The target was ribose-5-phosphate isomerase from the Patescibacteria group.

Target sequence: MKVYLAADHGGFNLKEALKAYLQTQGYEVLDEGAHKLEPTDDYPDFMYPAAQKVAADMDSRGIFFCRSGAGAAIVANKVKGVRAVVARSVEDATHAREHNDANVVALSSDSLMAEQARDIIATFLATSFSGEDRHLRRLKKIMKIEEGA

Starting minibinder sequence: HKTPRERKILAALISYLRNMIEGNPDLRDAVDTGDQAKLQRHIDSMRSDISIVGVDEQFDEAVRIVLAEQ

Computed backbone of the complex, before any changes:
């Protein structure tokens, strides 16, 4: 499983810490930037290309970092095949995986300490989609919306 | 002797420390001025942020390598 990372300046430090953590855990990590802390950068420049790579790889996950998490999720959700959720807790990550088959999680550097982010990411990467018919039906409706866009 | 896995972990931790020093002016300043108390607080914070359980020796070695480069 490939794990794509992206962050703007607001999420850079948290991304670097979680990148290192994931690498010590043996994950195949692909860092889509930012690659240096640039105080004036813009999150769409990193989140959009990273989301495209997640969409092209069915077994991959994206973990995107910015101040609130909201901008990262908004941009990621513009990419067909991406289901991005802002997660502030393990429960959010579990629900996003089990119910929504989310393939991207957006994390807030303003709200999360690194320990909390580690727990959310570990849960996100380990939790399977439930496969329940009601969830599948709703996902098919999302896919149909994307086809008509 | 280091295994291939231990070498990969060391490289990742070296990269992390370099990127943090380059990107964080307060840490850069602590390195440049030799403020040992401030430097140690940053190192302790990074140690906590990445969770060094099982990689303590590699983290300590990475710190020694990166600081020696400075």
């Amino acid at each position: 499983m490939k794990v794509y990372l992206a962050a703007d300046h607001g999420g850079f430090n948290l991304k670097e810490a979680l990148k290192a953590y994931l690498q010590t855990q043996g994950y195949e990590v692909l860092d889509e930037g930012a690659h240096k802390l640039e105080p004036t950068d813009d999150y769409p420049d990193f989140m959009y290309p990273a989301a495209q790579k997640v969409a092209a790889d069915m077994d991959s996950r994206g973990i995107f970092f910015c101040r609130s998490g909201a901008g990262a999720a908004i941009v990621a959700n513009k990419v067909k095949g991406v289901r991005a959720v802002v997660a502030r807790s393990v429960e959010d990550a579990t629900h996003a995986r089990e119910h929504n088959d989310a393939n991207v999680v957006a994390l807030s550097s303003d709200s999360l300490m690194a320990e909390q982010a580690r727990d959310i990411i570990a849960t996100f990467l380990a939790t399977s989609f439930s496969g329940e018919d009601r969830h599948l039906r709703r996902l098919k409706k999302i896919m149909k919306i994307e086809e008509g866009a | 002797h280091k295994t291939p896995r231990e070498r990969k972990i060391l490289a990742a931790l070296i990269s992390y420390l370099r990127n943090m020093i380059e990107g964080n002016p307060d840490l850069r300043d602590a390195v440049d001025t030799g403020d040992q108390a401030k430097l140690q607080r940053h190192i302790d914070s990074m140690r906590s942020d990445i969770s060094i359980v099982g990689v303590d020796e590699q983290f300590d070695e990475a710190v020694r390598i990166v600081l020696a480069e400075q």

All structures and binding effects described here were computed, not measured.

## Trial 1: D49L+I50A

In the starting design, which was the first template, binder Asp49 lay against target Ala114 and made a backbone hydrogen bond to target Arg118. Binder Ile50 covered target Ala17 and Ala20. D49L+I50A gave a far poorer predicted binder, which could not be placed reliably on the target. Shortening Ile50 may have removed nonpolar contact that this particular template could not spare, although the changes were not tested separately.

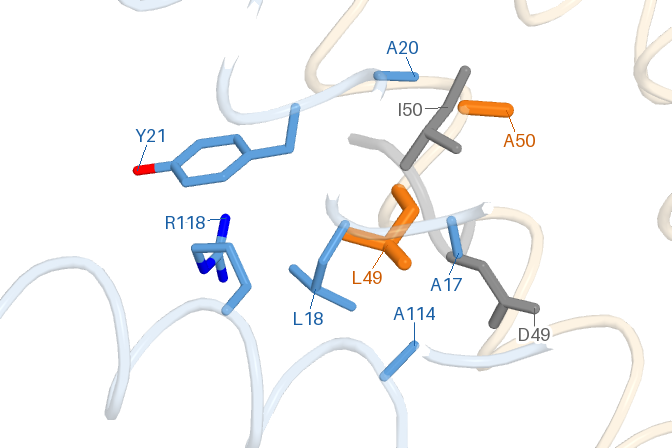
D49L+I50A near target Ala17, Ala20, Ala114 and Arg118, with old side chains gray, new ones orange and target residues blue. Only one of the repeated predictions is pictured each time, with dashes for its possible hydrogen bonds; the text goes by what most predictions agree on, which may be fewer bonds.

## Trial 2: R5T+Y16R

R5T+Y16R altered the binder's first helix, where Arg5 hydrogen-bonded to the backbone of target Thr24 and Tyr16 lay across target Glu16, Ala17 and Ala20. The pair was computed to be highly unfavorable, and no dependable complex emerged. Arginine could in principle pair with the glutamate, but probably covered the two alanines less well than an aromatic ring.

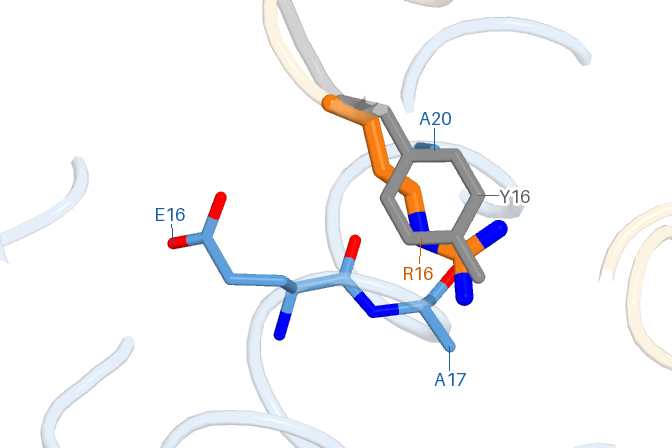
Y16R laid onto the template's pose, beside target Glu16, Ala17 and Ala20.

## Trial 3: S48Y+I50Y

S48Y+I50Y put two rings into the binder's third helix. Ser48 had hydrogen-bonded through its backbone to target Arg118, and Ile50 had touched target Ala17 and Ala20. The changes were predicted to be severely damaging, leaving the binding geometry unresolved. The tyrosines may have been too bulky for closely apposed helices.

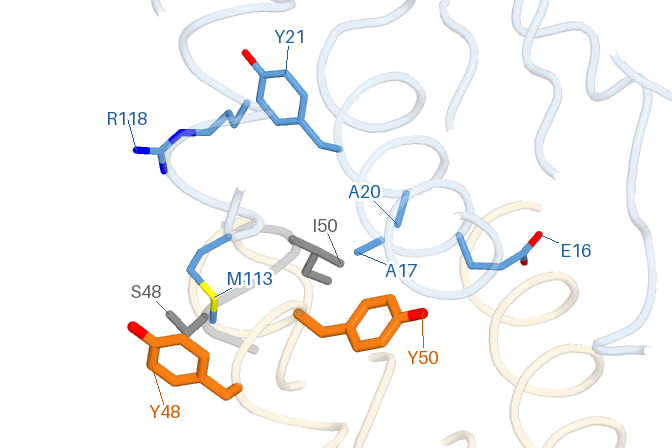
S48Y+I50Y with target Ala17, Ala20, Tyr21 and Arg118.

## Trial 4: V53F+E69Q

Neither Val53, in a binder loop, nor Glu69, in its fourth helix, had a steady target contact. V53F+E69Q produced a better predicted binder and became the template.

Phe53 rested against target Tyr21 and Arg118 while Gln69 stayed out of contact, suggesting that the new ring supplied the benefit. The binder also shifted. Its Gly23 gained a backbone-to-backbone hydrogen bond with target Leu37, its Ile52 reached target Ala114, and its Met20 moved from target Asn13 to Glu16. Among the losses was the bond from binder Arg5 to target Thr24.

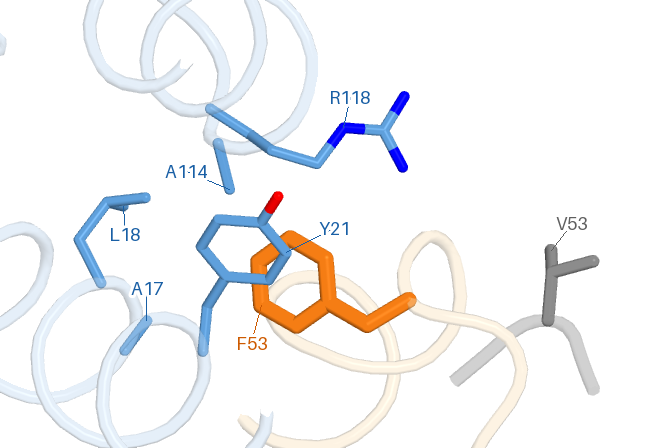
V53F near target Tyr21 and Arg118, with the old binder laid onto the new pose.

## Trial 5: Y16E+F53I

Y16E+F53I removed two binder rings: Tyr16 from target Glu16, Ala17 and Ala20, and Phe53 from target Tyr21 and Arg118. The result was a much poorer predicted binder with no trustworthy placement. Lost aromatic surface was a plausible cause, perhaps compounded by repulsion between the new carboxylate and target Glu16.

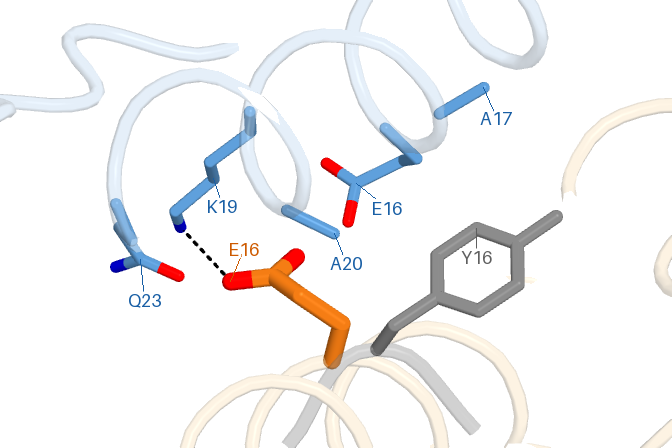
Y16E with target Glu16, Ala17, Lys19 and Ala20.

## Trial 6: D49F+F53L

Binder Asp49 now only grazed target Ala17 and Ala114, whereas binder Phe53 leaned on target Tyr21 and Arg118. D49F+F53L was computed to be strongly unfavorable, and the arrangement of the complex became uncertain. Leucine retained nonpolar character but may have been an inadequate substitute for a flat ring. Crowding by Phe49 was also possible.

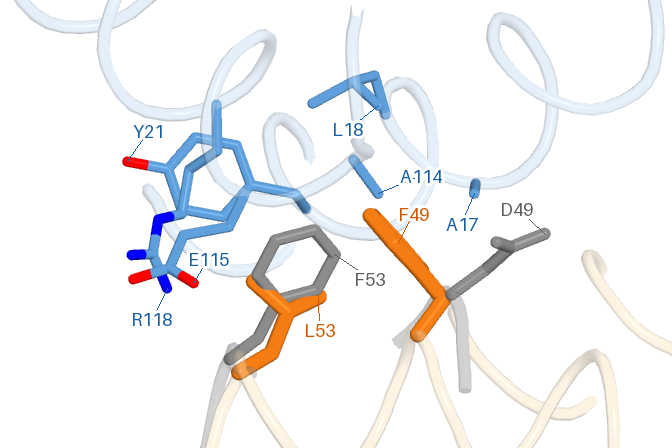
D49F+F53L near target Ala17, Tyr21, Ala114 and Arg118.

## Trial 7: Y16F+M20F

Y16F+M20F changed neighboring turns of the binder's first helix. Tyr16 had spanned target Glu16, Ala17 and Ala20, with Met20 also touching the glutamate. The pair was predicted to be very damaging and yielded no reliable complex. Either the tyrosine hydroxyl or the flexibility of methionine could have mattered; the trial did not distinguish them.

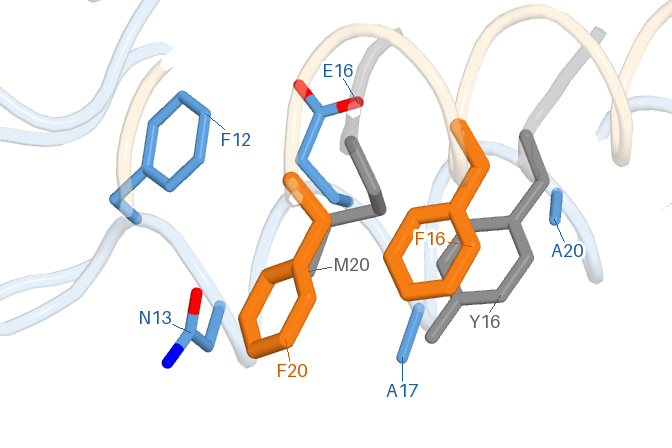
Y16F+M20F with target Phe12, Asn13, Glu16, Ala17 and Ala20.

## Trial 8: G23V+I52Y

Binder Gly23 shared a main-chain hydrogen bond with target Leu37. Binder Ile52 touched target Ala114 and Glu115, and its backbone bonded to target Arg118. With G23V+I52Y the design was a far poorer predicted binder, and its position could not be established. Both changes added bulk where the binder's backbone approached the target, possibly forcing the surfaces apart.

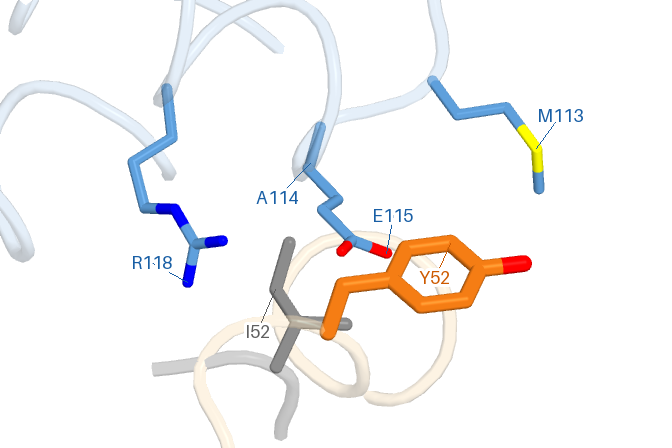
I52Y beside target Met113, Ala114, Glu115 and Arg118.

## Trial 9: A12L+G23E

A12L+G23E enlarged two small binder residues: Ala12, which brushed target Ala20, Gln23 and Thr24, and Gly23, the backbone partner of target Leu37. The combination was computed to be markedly unfavorable. No credible geometry remained to inspect, but a shortage of room at either site could have explained the result.

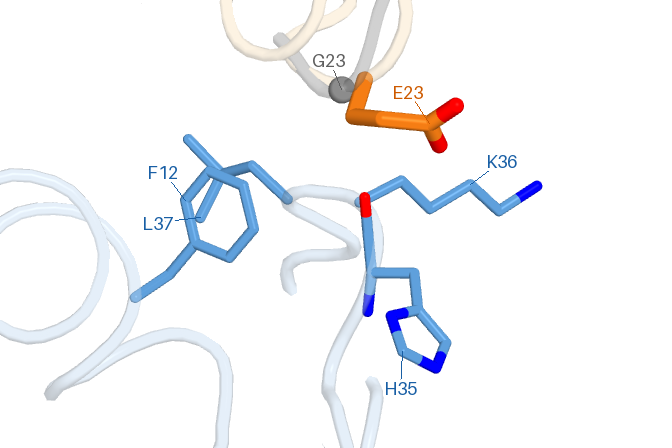
G23E near target Phe12, His35, Lys36 and Leu37.

## Trial 10: N24D+I50A

Asn24, in a binder loop, made only glancing contact with target Asn13 and Leu37, while binder Ile50 rested on target Ala17. N24D+I50A was predicted to be advantageous, and both changes entered the template.

Asp24 settled against target Leu37, and Ala50 had no persistent contact. Binder Lys8 reached target Thr24, binder Asp49 met target Ala114, and the backbone of binder Glu22 bonded to target Lys36. Binder Ile9, Asn19 and Phe53 lost their respective interactions with target Thr24, Glu16 and Arg118. Better seating against the target loop may have outweighed these losses. I50A had been part of the unfavorable pair in trial 1, so its effect apparently depended on the accompanying residues.

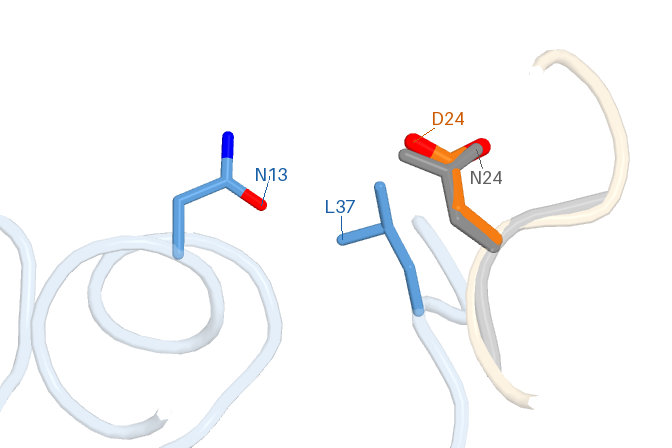
N24D with target Asn13 and Leu37.

## Trial 11: N19Q+G23V

N19Q+G23V lengthened binder Asn19, which skimmed target Glu16 and Lys19, and replaced the glycine bonded to target Leu37. A much poorer predicted binder resulted, without a well-defined docking position. Valine had now appeared at position 23 in two unfavorable pairs, suggesting that its branched side chain fitted badly there.

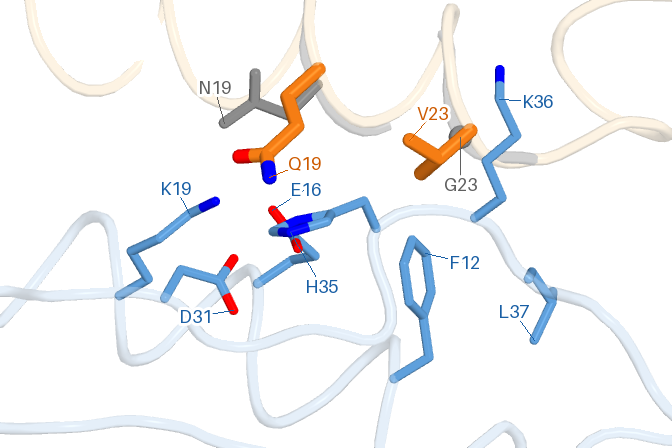
N19Q+G23V laid onto the template's pose, near target Glu16, Lys19, His35 and Leu37.

## Trial 12: K8R+G23S

Binder Lys8 lay against target Thr24, and binder Gly23 held its backbone bond to target Leu37. K8R+G23S was predicted to be severely damaging.

Ser23 kept that bond, touched target Phe12 and added a hydrogen bond to the backbone of target His35. However, Arg8 made no steady contact, and binder Asp49 left target Ala114. These exchanges did not readily explain so large a penalty, and the added hydrogen bond was no guarantee of improvement.

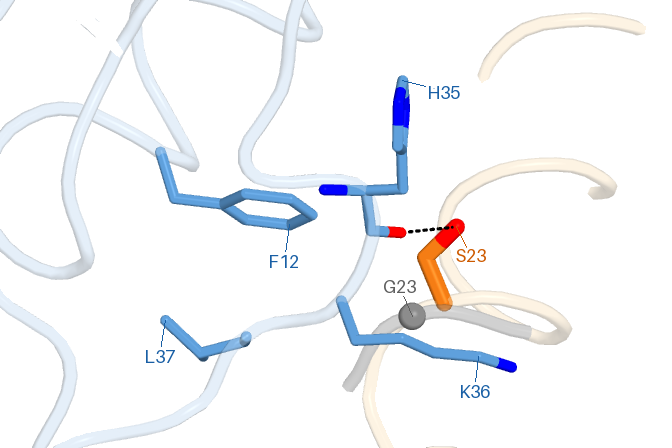
G23S beside target Phe12, His35, Lys36 and Leu37.

## Trial 13: Q36E+D44S

Q36E+D44S changed two residues of the binder's third helix, neither in regular contact with the target. The pair was predicted to be tolerated, with essentially no effect, and the template was kept. Both new residues remained outside the interface, which probably accounted for the neutrality, although binder Ile52 lost contact with target Ala17.

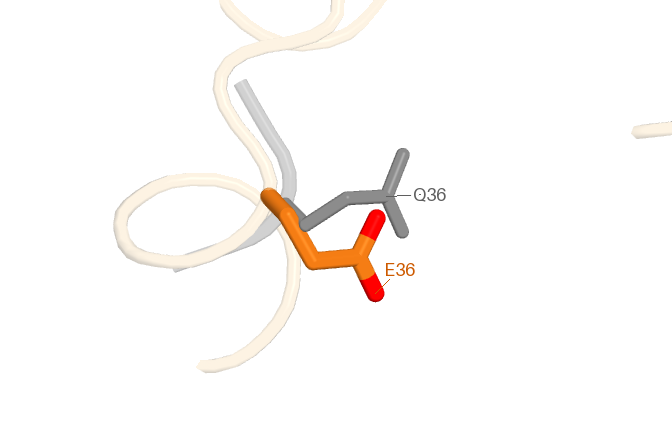
Q36E, with no target residue close enough to be drawn.

## Trial 14: E22Q+I52E

Binder Glu22 bonded through its backbone to target Lys36. Binder Ile52 nestled among target Ala17, Leu18, Tyr21, Ala114, Glu115 and Arg118, with a backbone bond to the arginine. E22Q+I52E was computed to be highly unfavorable, and no convincing complex formed. Glutamine could in principle preserve a backbone bond, so the likelier cause was the charge introduced into a largely nonpolar recess beside target Glu115.

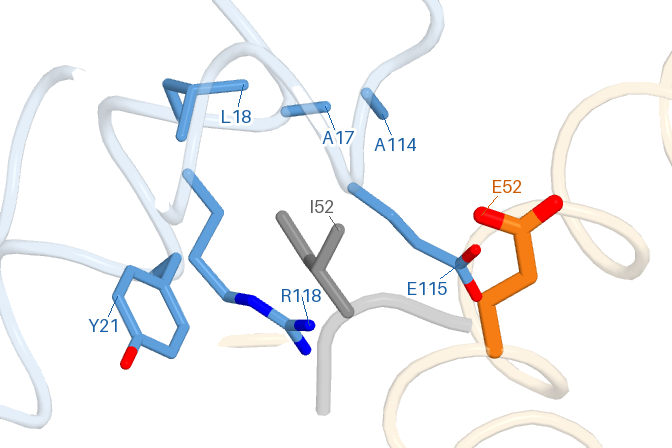
I52E laid onto the template's pose, among target Leu18, Tyr21, Ala114, Glu115 and Arg118.

## Trial 15: D49V+F53Y

D49V+F53Y replaced binder Asp49, which touched target Ala114, and added a hydroxyl to binder Phe53, which covered target Ala20, Tyr21 and Thr24. The variant was a far poorer predicted binder.

Val49 only grazed target Asn13, Ala17 and Ala114. Tyr53 stayed on target Ala20 and Tyr21 and hydrogen-bonded to the backbone of target Ala17 and Tyr21, while binder Met20 gained contact with target Asn13. The contacts alone did not explain the decline; perhaps the new bonds failed to repay the cost of removing the hydroxyl from water.

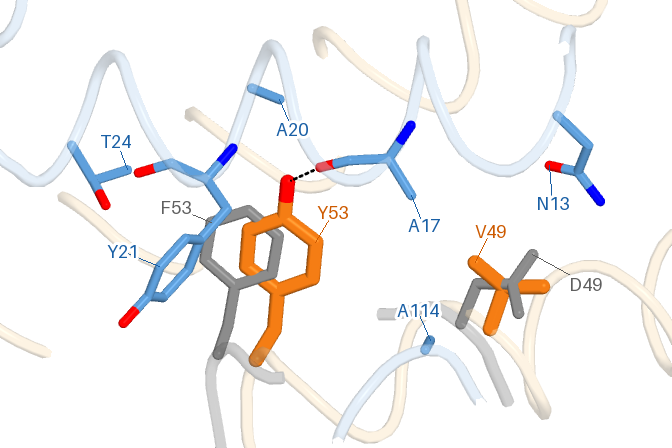
D49V+F53Y with target Asn13, Ala17, Ala20, Tyr21 and Ala114.

## Trial 16: K8H+F53D

Binder Lys8 and Phe53 both touched target Thr24, and the ring also lay over target Ala20 and Tyr21. K8H+F53D was predicted to be very damaging, leaving no dependable binding mode. A short, charged aspartate was probably ill suited to the surface that phenylalanine had covered, though His8 may have contributed.

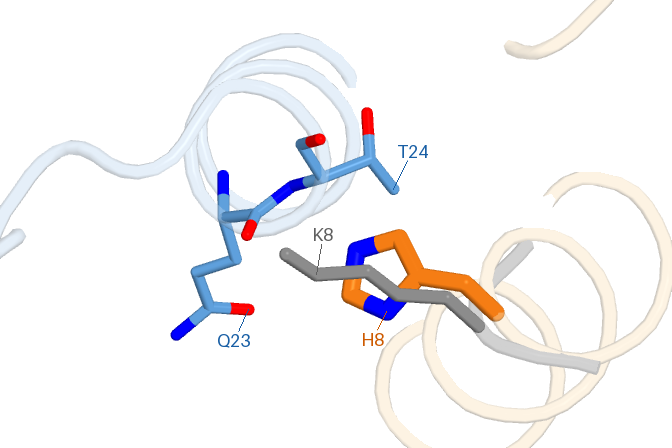
K8H laid onto the template's pose, beside target Gln23 and Thr24.

## Trial 17: D49L+G54A

Binder Asp49 rested on target Ala114, while Gly54, in a binder loop, had no lasting target contact. D49L+G54A was computed to be favorable and became the template.

Leu49 lay against target Asn13 and Ala17, and Ala54 stayed out of contact. Binder Ala12 gained contact with target Ala20, whereas binder Ser51 lost a hydrogen bond to target Glu115 and binder Ile52 left target Ala17. Leucine plausibly covered the target helix better than aspartate, although alanine may also have stiffened the loop. The template now held both changes from trial 1, suggesting that the intervening changes had created a setting that suited them.

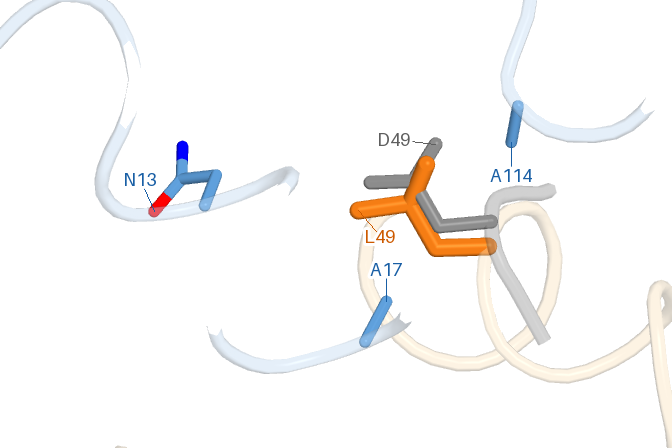
D49L near target Asn13, Ala17 and Ala114.

## Trial 18: D24M+P25L

D24M+P25L altered the entry to the binder's second helix, where Asp24 and Pro25 each lightly touched target Leu37. The outcome was a much poorer predicted binder of uncertain placement. Such slight contacts offered little explanation. Aspartate and proline often stabilize the start of a helix, so their removal may have disturbed the local shape.

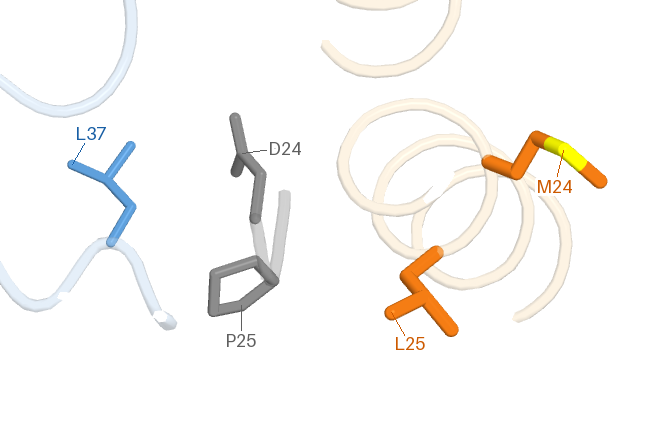
D24M+P25L laid onto the template's pose, beside target Leu37.

## What the predictions favored

The best design came from trial 17. It carried V53F+E69Q, N24D+I50A and D49L+G54A, and was a far better predicted binder than the start, with a confidently modelled interface.

Final sequence: HKTPRERKILAALISYLRNMIEGDPDLRDAVDTGDQAKLQRHIDSMRSLASIFAVDEQFDEAVRIVLAQQ

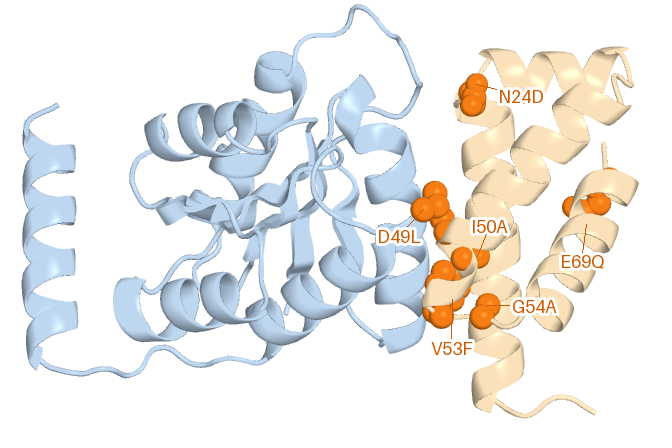
The final complex, with the target pale blue, the binder pale orange and side chains differing from the start as orange spheres.

The predictions favored nonpolar and aromatic coverage of the target helix running from Phe12 to Thr24. Binder Phe53 covered target Ala20, Tyr21 and Thr24, and binder Leu49 covered target Asn13 and Ala17. Binder Ile52 fitted between that helix and target Ala114, Glu115 and Arg118. The binder's first helix supplied Tyr16 over target Glu16, Ala17 and Ala20, flexible Met20 against target Phe12 and Glu16, small Ala12 against target Ala20, and Lys8 and Ile9 against target Thr24.

The hydrogen bonds came from the binder's backbone, joining its Glu22, Gly23 and Ile52 to target Lys36, Leu37 and Arg118, respectively. Beside the target loop, the predictions favored keeping glycine at binder position 23, followed by aspartate and proline.

They disfavored variants with charge at binder positions 16, 52 or 53, any tested side chain at 23, or even close analogues of Tyr16 and Phe53. Because every trial paired two changes, these preferences remained inferences, and those at positions 49 and 50 appeared to depend on the rest of the binder.